Designing a nanobody against a Rhodobacterales Hpt protein

A phenylalanine sat amid the helical site on this Rhodobacterales Hpt protein, with aliphatic side chains beside it and several acidic ones nearby.

Target sequence: MIDWSRVEELRDEIGAEDFDEVDELFLSEVEDRIDLALTKAESESFEEDLHFLKGSALNLGFDQFAQLCGAGEQQAANGLLFERMDEIFSAYKNSKKMFLEHLSPDAGA

Starting nanobody: QLQLVESGGGLVQAGGSMRLSCAASRNIASMTVGWHRQAPGKQRELVAKILLRSTDYADSVKGRFTISRDNTKNTVYLQMNSLKVEDTAVYYCAAYDYLTSEEYWGQGTQVTVSS

A model of the two together, with the target as the first chain:
């Protein structure tokens, strides 16, 4: 679900002191894009939104979320929408929960 | 799309001070922003960088230069004190976004320190 090796690489690049606060900013940015996508309840394409979310997910180490965004991006390019969007966003919520629980008990390890 | 515009460069005498500004076209609070410089005939080098609470400086400028940011103005500053002739270079603002892996560069501003 999460590439913890990538998470540690990111933590090393950002710095342990700032990592938790920067992560909050990143997750807020991802969630803002998800909320924007949800306001597109009409048949408008989600391709660009899912492309952004896929790239962001890979950089955060959210591998399962990234795979689902990639599959959804392909479906959006073909005009298939929405019934899979709930699955994609549930994967985000699960990944976020696991990510934050890992950081909270032993931040710095 | 992020645009970075440097300003504040020019000619200054050795021992003097100068403040560079890097204005961003949108919010950069989650990004690492840095000042780089390239002296004639030299490789571009990092001078200072800032993220949230963390700052880092090249050894050659420690104690003389201070990087800071004003997120309400989307602007990063480089305060340069006790300037030396070897500080003469083009100074570039750069931002790196860890969420998107995007790197952004300004056009550069010339700083010339005369003896």
């Amino acid at each position: 679900m999460i590439d913890w090796s990538r998470v540690e690489e990111l933590r090393d690049e950002i710095g342990a002191e700032d990592f938790d606060e920067v992560d909050e900013l990143f997750l807020s940015e991802v969630e803002d894009r998800i909320d924007l996508a949800l306001t597109k309840a009409e048949s408008e394409s989600f391709e660009e939104d899912l492309h952004f979310l896929k790239g962001s997910a890979l950089n955060l180490g959210f591998d399962q979320f990234a795979q689902l965004c990639g599959a959804g991006e392909q479906q959006a390019a073909n005009g298939l929408l929405f019934e899979r969007m709930d699955e994609i966003f549930s994967a985000y919520k699960n990944s976020k929960k696991m990510f934050l629980e890992h950081l909270s008990p032993d931040a710095g390890a | 799309q992020l645009q970075l515009v440097e300003s504040g460069g020019g000619l200054v005498q050795a021992g003097g001070s100068m403040r560079l500004s890097c204005a961003a076209s949108r919010n950069i609070a989650s990004m690492t922003v840095g000042w780089h410089r390239q002296a004639p005939g030299k490789q571009r080098e990092l001078v200072a960088k800032i993220l949230l609470r963390s700052t880092d400086y090249a050894d050659s400028v420690k104690g003389r230069f201070t990087i800071s940011r004003d997120n309400t103005k989307n602007t990063v500053y480089l305060q340069m004190n006790s300037l030396k002739v070897e500080d003469t270079a083009v100074y570039y603002c750069a931002a790196y976004d860890y969420l998107t892996s995007e790197e952004y560069w300004g056009q550069g501003t010339q700083v010339t320190v005369s003896s």

All structures and outcomes here were computed rather than measured, so real binding may differ. Numbering is sequential along each chain and follows no antibody scheme.

In the starting model, that residue, target Phe26, touched binder Ser30 in CDR1 and Tyr98 and Leu99 in CDR3. The binder's CDR2, through positions 51 to 54, lay along the target stretch from Ile14 to Val22, which included the acidic Glu17, Asp18 and Glu21.

1. Predicted binding strength for p.Ser101Asp was far lower than for the starting design. Binder Ser101 in CDR3 had hydrogen-bonded to target Asn59, and the variant could not be placed reliably. Aspartate cannot donate a hydrogen bond as a hydroxyl does, and its charge may have suited this acidic site poorly.

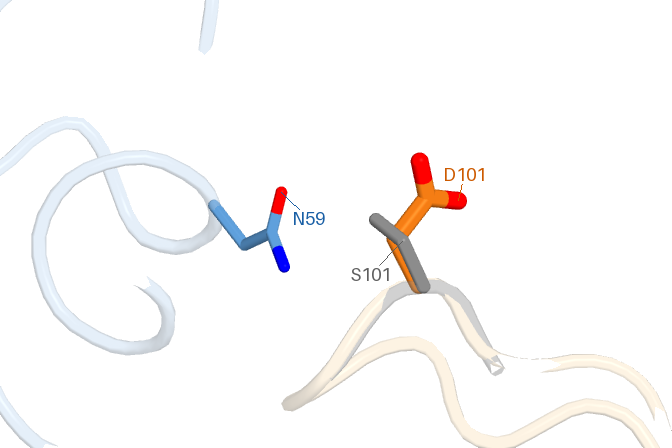
The p.Ser101Asp swap laid onto the earlier pose, with the old side chain gray, the new one orange and target Asn59 blue. These views use one predicted model apiece and draw its polar contacts as dashes; the text goes by what most predictions agree on, which may be fewer bonds.

2. With p.Leu51Asn and p.Tyr98Val, the modelled interaction lost strength against the starting design. Binder Asn51 kept touching target Ile14 and hydrogen-bonded to its backbone, but left Val22. Binder Val98 retained target Phe26 while losing tyrosine's contacts with Leu10, Glu13 and Ile14. New backbone hydrogen bonds to target Asn59 and Asp18 apparently did not repay the lost packing.

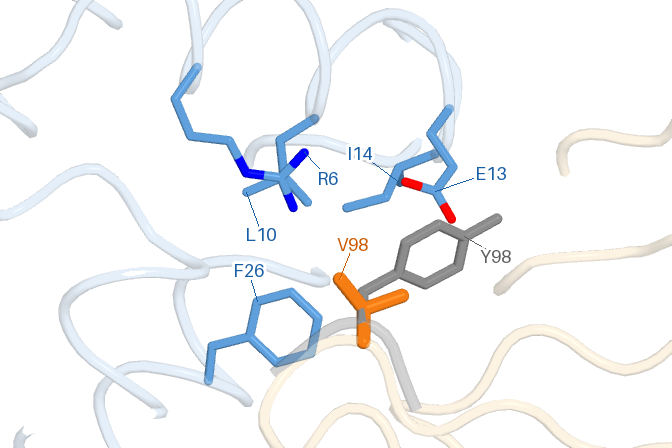
The p.Tyr98Val swap with target Arg6, Leu10, Glu13, Ile14 and Phe26.

3. The binder was changed by p.Leu51Lys and p.Thr100Val, and what followed was impaired predicted binding. Lysine only grazed target Glu13, where leucine had rested against Ile14 and Val22. Valine fitted closer to target Phe52 than threonine had, but binder Ser54 lost its hydrogen bond to target Asp18, and binder Tyr98 lost target Leu10. These losses probably outweighed the gain.

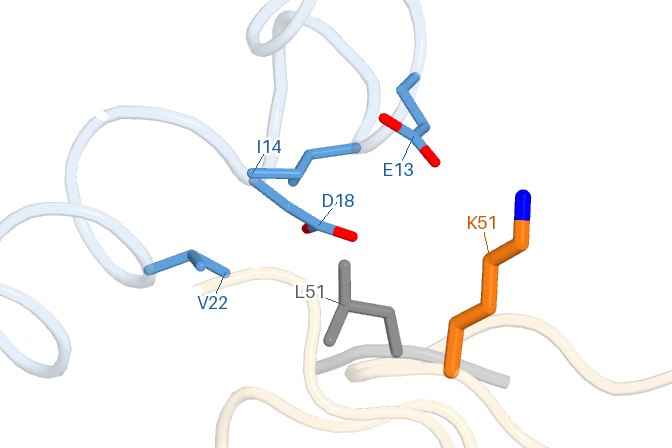
The p.Leu51Lys swap with target Glu13, Ile14, Asp18 and Val22.

4. The expected effect of p.Leu51Arg with p.Leu99Val was a large reduction in binding. Binder Leu99 had nestled among target Phe26, Glu29, Val30, Ser56 and Leu60. No dependable complex emerged, so either the shorter valine or a charge facing target Ile14 and Val22 could have been responsible.

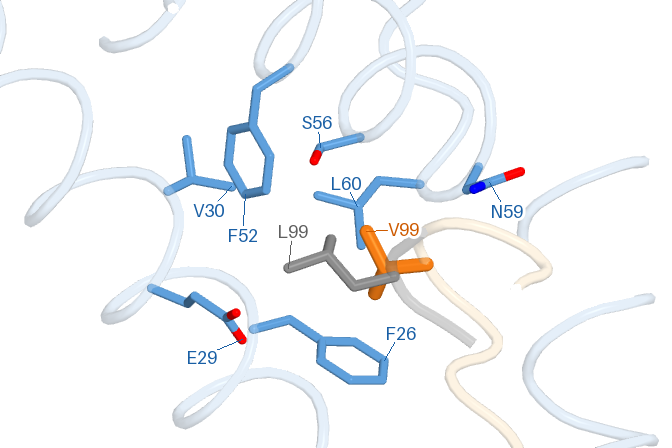
The p.Leu99Val swap laid onto the earlier pose, with target Phe26, Glu29, Val30, Phe52, Ser56, Asn59 and Leu60.

5. Computed binding for p.Leu51Tyr with p.Asp97Ile was far weaker than for the starting design. Binder Asp97 had sat near the like charge of target Glu29, yet even with that repulsion removed, the variant's position was uncertain. The tyrosine ring may have been too bulky, or isoleucine ill suited beside a carboxylate.

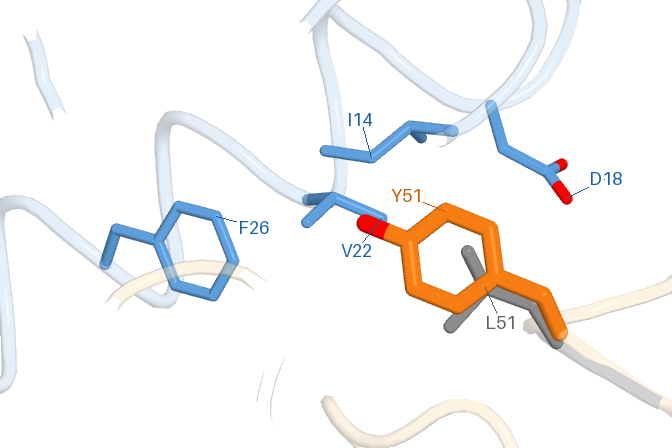
The p.Leu51Tyr swap laid onto the earlier pose, with target Ile14, Asp18, Val22 and Phe26.

6. The interaction made by the p.Ser30Tyr and p.Ser101Trp variant was predicted to lose strength. One serine had lain against target Leu25 and Phe26, and the other had bonded to Asn59. Large rings may have crowded either spot, although there was no trustworthy arrangement to inspect.

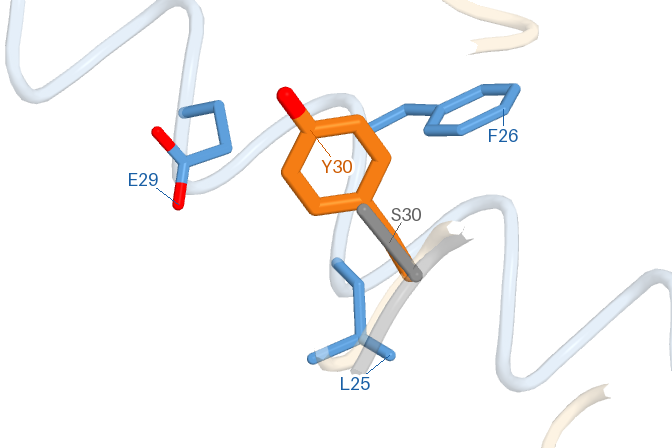
The p.Ser30Tyr swap with target Leu25, Phe26 and Glu29.

7. The swaps p.Ser30Asn and p.Arg53Lys came next, and modelled binding suffered. Binder Asn30 stayed against target Leu25 and Phe26 and added a hydrogen bond to Glu29. Binder Arg53 had formed salt bridges with target Asp18 and Glu21 and bonded to the Glu17 backbone, whereas lysine merely brushed them. Neither swap was tested alone.

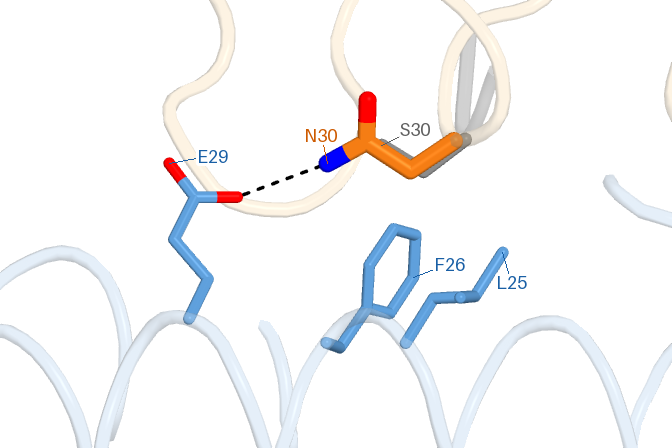
The p.Ser30Asn swap with target Leu25, Phe26 and Glu29.

8. The effect of p.Ala29Ile with p.Arg53Lys on predicted binding was an improvement over the starting design. Binder Ile29 settled against target Leu25, which alanine had hardly reached. Binder Lys53 lacked arginine's salt bridges but leaned on target Glu17 and bonded through its own backbone to Asp18. Since the same lysine appeared in trial 7, added hydrophobic contact was a plausible, unproven explanation. Both swaps were carried forward.

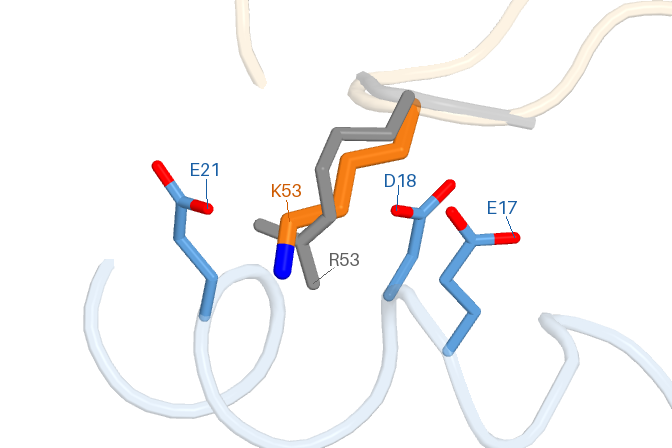
The p.Arg53Lys swap with target Glu17, Asp18 and Glu21.

9. For p.Tyr98Arg, expected binding strength was far lower than for the best design so far. The binder's tyrosine had covered target Leu10, Glu13, Ile14 and Phe26, and the variant found no convincing fit. This largely nonpolar patch seemed to prefer a ring to a positive charge, despite its glutamate.

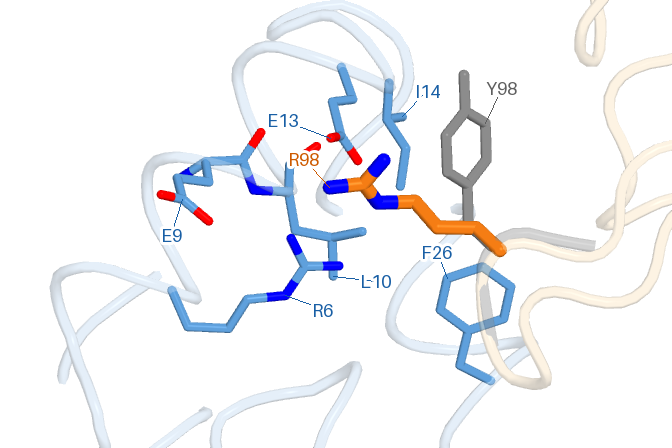
The p.Tyr98Arg swap laid onto the earlier pose, with target Arg6, Glu9, Leu10, Glu13, Ile14 and Phe26.

10. With p.Lys53Tyr and p.Asp97Leu, the computed interaction lost a great deal of strength. The pair removed a positive charge near target Glu17 and Asp18 and, as in trial 5, put a hydrophobic residue near Glu29. Either might have mattered, but the geometry was too uncertain to tell.

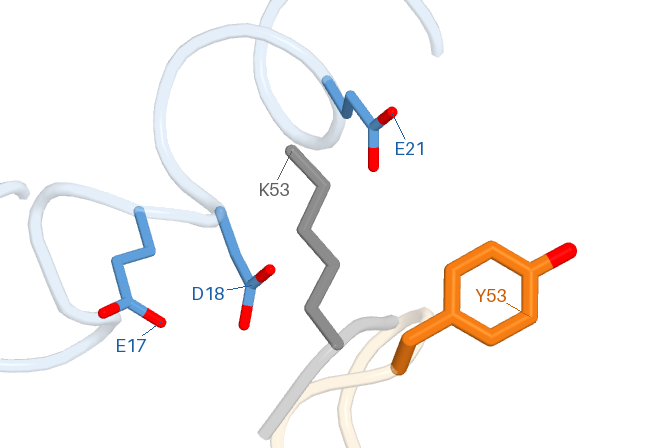
The p.Lys53Tyr swap with target Glu17, Asp18 and Glu21.

11. The binder was changed by p.Ser54Gly and p.Asp97Ser, and predicted binding was enhanced. Glycine gave up serine's side-chain hydrogen bond to target Asp18 but kept the backbone one. Binder Ser97 made no lasting contact, and the like-charge pairing with target Glu29 was gone. Relief of that repulsion, a more flexible CDR2 turn, or both could have helped. Both swaps joined the best design so far.

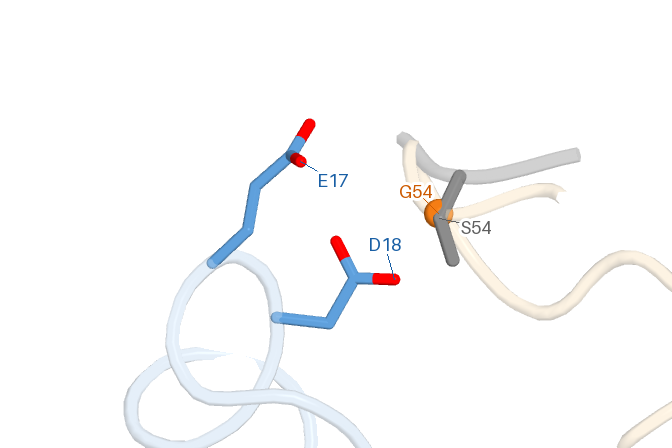
The p.Ser54Gly swap with target Glu17 and Asp18.

12. Judged against the best design so far, p.Leu52Ser with p.Tyr98Leu reduced modelled binding. Binder Leu52 had spanned target Asp18, Glu21, Val22 and Leu25. Serine still touched Asp18 and hydrogen-bonded to Glu21, but lost the hydrophobic partners and the backbone bond to Asp18. Binder Leu98 held target Leu10, Glu13 and Phe26 but missed Ile14. Thinner nonpolar coverage was the likely cost.

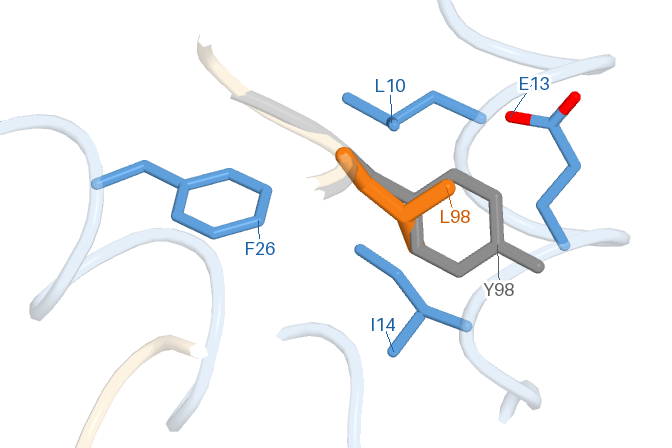
The p.Tyr98Leu swap with target Leu10, Glu13, Ile14 and Phe26.

13. Binding for p.Ser30Arg with p.Lys53Arg was predicted to be far weaker than for the best design so far. The variant had no well-defined placement. Arginine at binder position 53 had been accommodated in the starting design, so suspicion fell more on the long side chain replacing serine against target Leu25 and Phe26, though this trial did not isolate it.

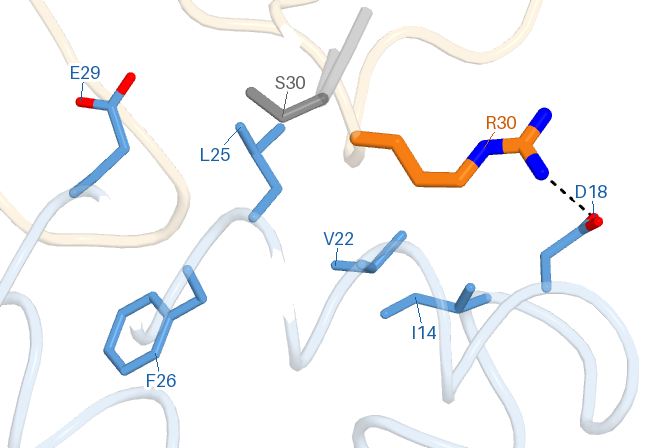
The p.Ser30Arg swap with target Ile14, Asp18, Val22, Leu25, Phe26 and Glu29.

14. The modelled interaction of the p.Leu52Pro variant weakened sharply. Binder Leu52 had supplied both broad packing and a backbone hydrogen bond to target Asp18. Proline lacks an amide hydrogen and restricts loop shape, so it may have disrupted both, although no reliable structure confirmed this.

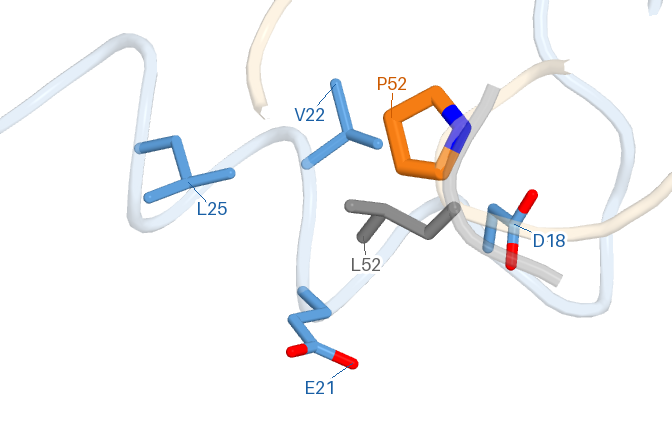
The p.Leu52Pro swap laid onto the earlier pose, with target Asp18, Glu21, Val22 and Leu25.

15. The binder received p.Leu99Gln, and a large impairment of expected binding followed. Glutamine hydrogen-bonded to target Ser56 and the Phe26 backbone, and its own backbone still bonded to Asn59. However, leucine's contacts with target Val30 and Leu60 vanished. The new bonds probably could not pay for burying a polar amide in a mostly hydrophobic pocket.

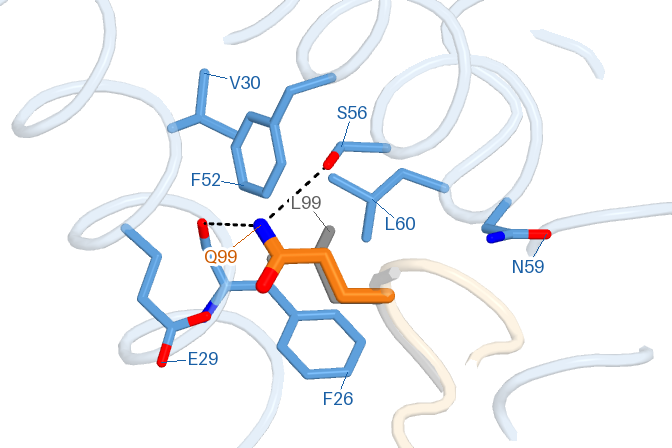
The p.Leu99Gln swap with target Phe26, Glu29, Val30, Phe52, Ser56, Asn59 and Leu60.

16. The computed effect of p.Leu51Phe was a large reduction in binding. The ring kept target Ile14 but lost Val22. Binder Leu52 also left target Leu25, and binder Lys53 and Gly54 lost their backbone bonds to target Asp18. Extra bulk seemed to have displaced CDR2, and a new salt bridge from binder Arg26 to target Glu29 did not compensate.

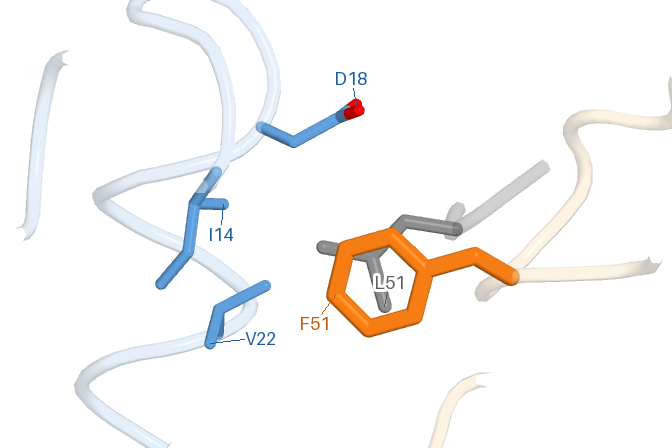
The p.Leu51Phe swap with target Ile14, Asp18 and Val22.

17. Predicted binding strength for p.Leu51Val was higher than for the best design so far. Valine rested against target Asp18 in place of leucine's Ile14 and Val22, an exchange that did not itself explain the gain. A compact nonpolar side chain perhaps let CDR2 sit more comfortably. The swap was kept.

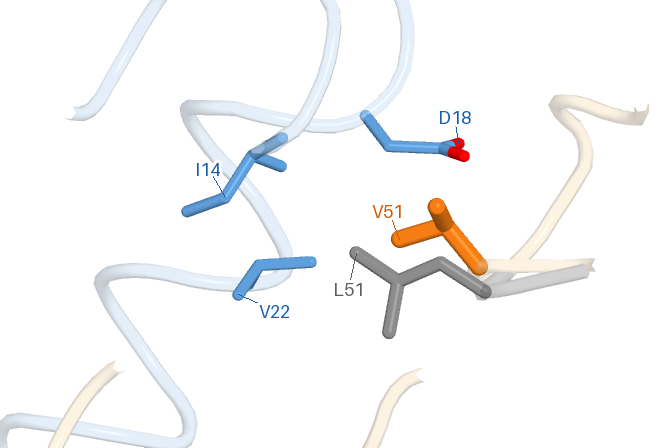
The p.Leu51Val swap with target Ile14, Asp18 and Val22.

18. With p.Ser30Lys, the modelled interaction lost much of its strength against the best design so far. Binder Ser30 had been touching target Leu25 and Phe26 and, by this stage, hydrogen-bonding to Glu29. The variant could not be positioned with any certainty. Lysine might have paired with that glutamate, but was probably too long for the space.

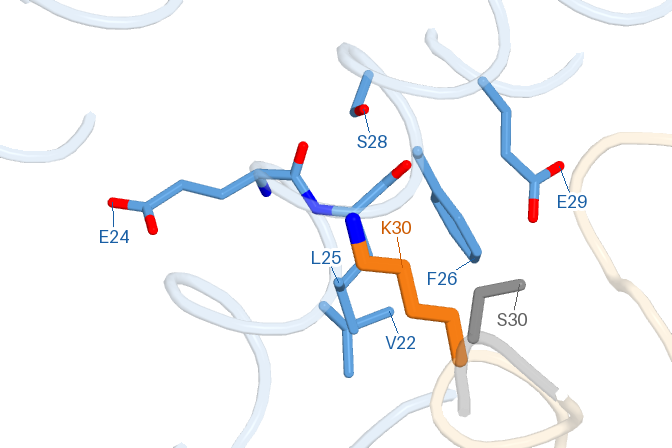
The p.Ser30Lys swap laid onto the earlier pose, with target Val22, Glu24, Leu25, Phe26, Ser28 and Glu29.

The overall best design came from trial 17 and carried p.Ala29Ile, p.Leu51Val, p.Arg53Lys, p.Ser54Gly and p.Asp97Ser. It was predicted to bind far better than the starting nanobody, with a confidently modelled interface.

Final sequence: QLQLVESGGGLVQAGGSMRLSCAASRNIISMTVGWHRQAPGKQRELVAKIVLKGTDYADSVKGRFTISRDNTKNTVYLQMNSLKVEDTAVYYCAAYSYLTSEEYWGQGTQVTVSS

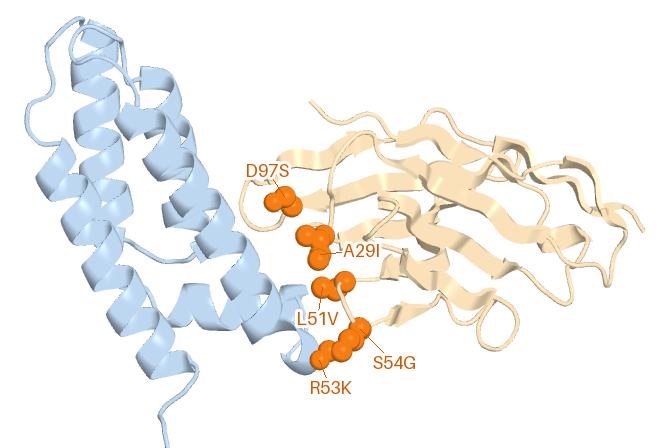
The whole final complex, with the target pale blue, the binder pale orange and side chains that differ from the start as orange spheres.

For this target, the predictions favored hydrophobic cover around its Phe26. In the binder's CDR3, that meant an aromatic Tyr98 across target Leu10, Glu13 and Phe26, and an aliphatic Leu99 reaching target Val30 and Leu60. Beside them, binder Thr100 met target Phe52, and the small hydroxyl side chain of binder Ser101 bonded to target Asn59. In CDR1, they favored a hydrophobic Ile29 against target Leu25, next to a small Ser30. Every variant that enlarged this serine fared worse, though only lysine was tested alone.

In CDR2, the favored arrangement was a compact Val51, a hydrophobic Leu52, and backbone hydrogen bonds from Leu52, Lys53 and Gly54 to target Asp18. A small, neutral serine suited binder position 97, although, like the residues kept at 29, 53 and 54, it arrived as half of a pair.

The predictions argued against a bulky ring at binder position 51, proline at 52, arginine at 98, a polar amide at 99 and an acid at 101. Acidic as the site was, they did not favor adding positive charges or hydrogen bonds at the expense of close nonpolar packing.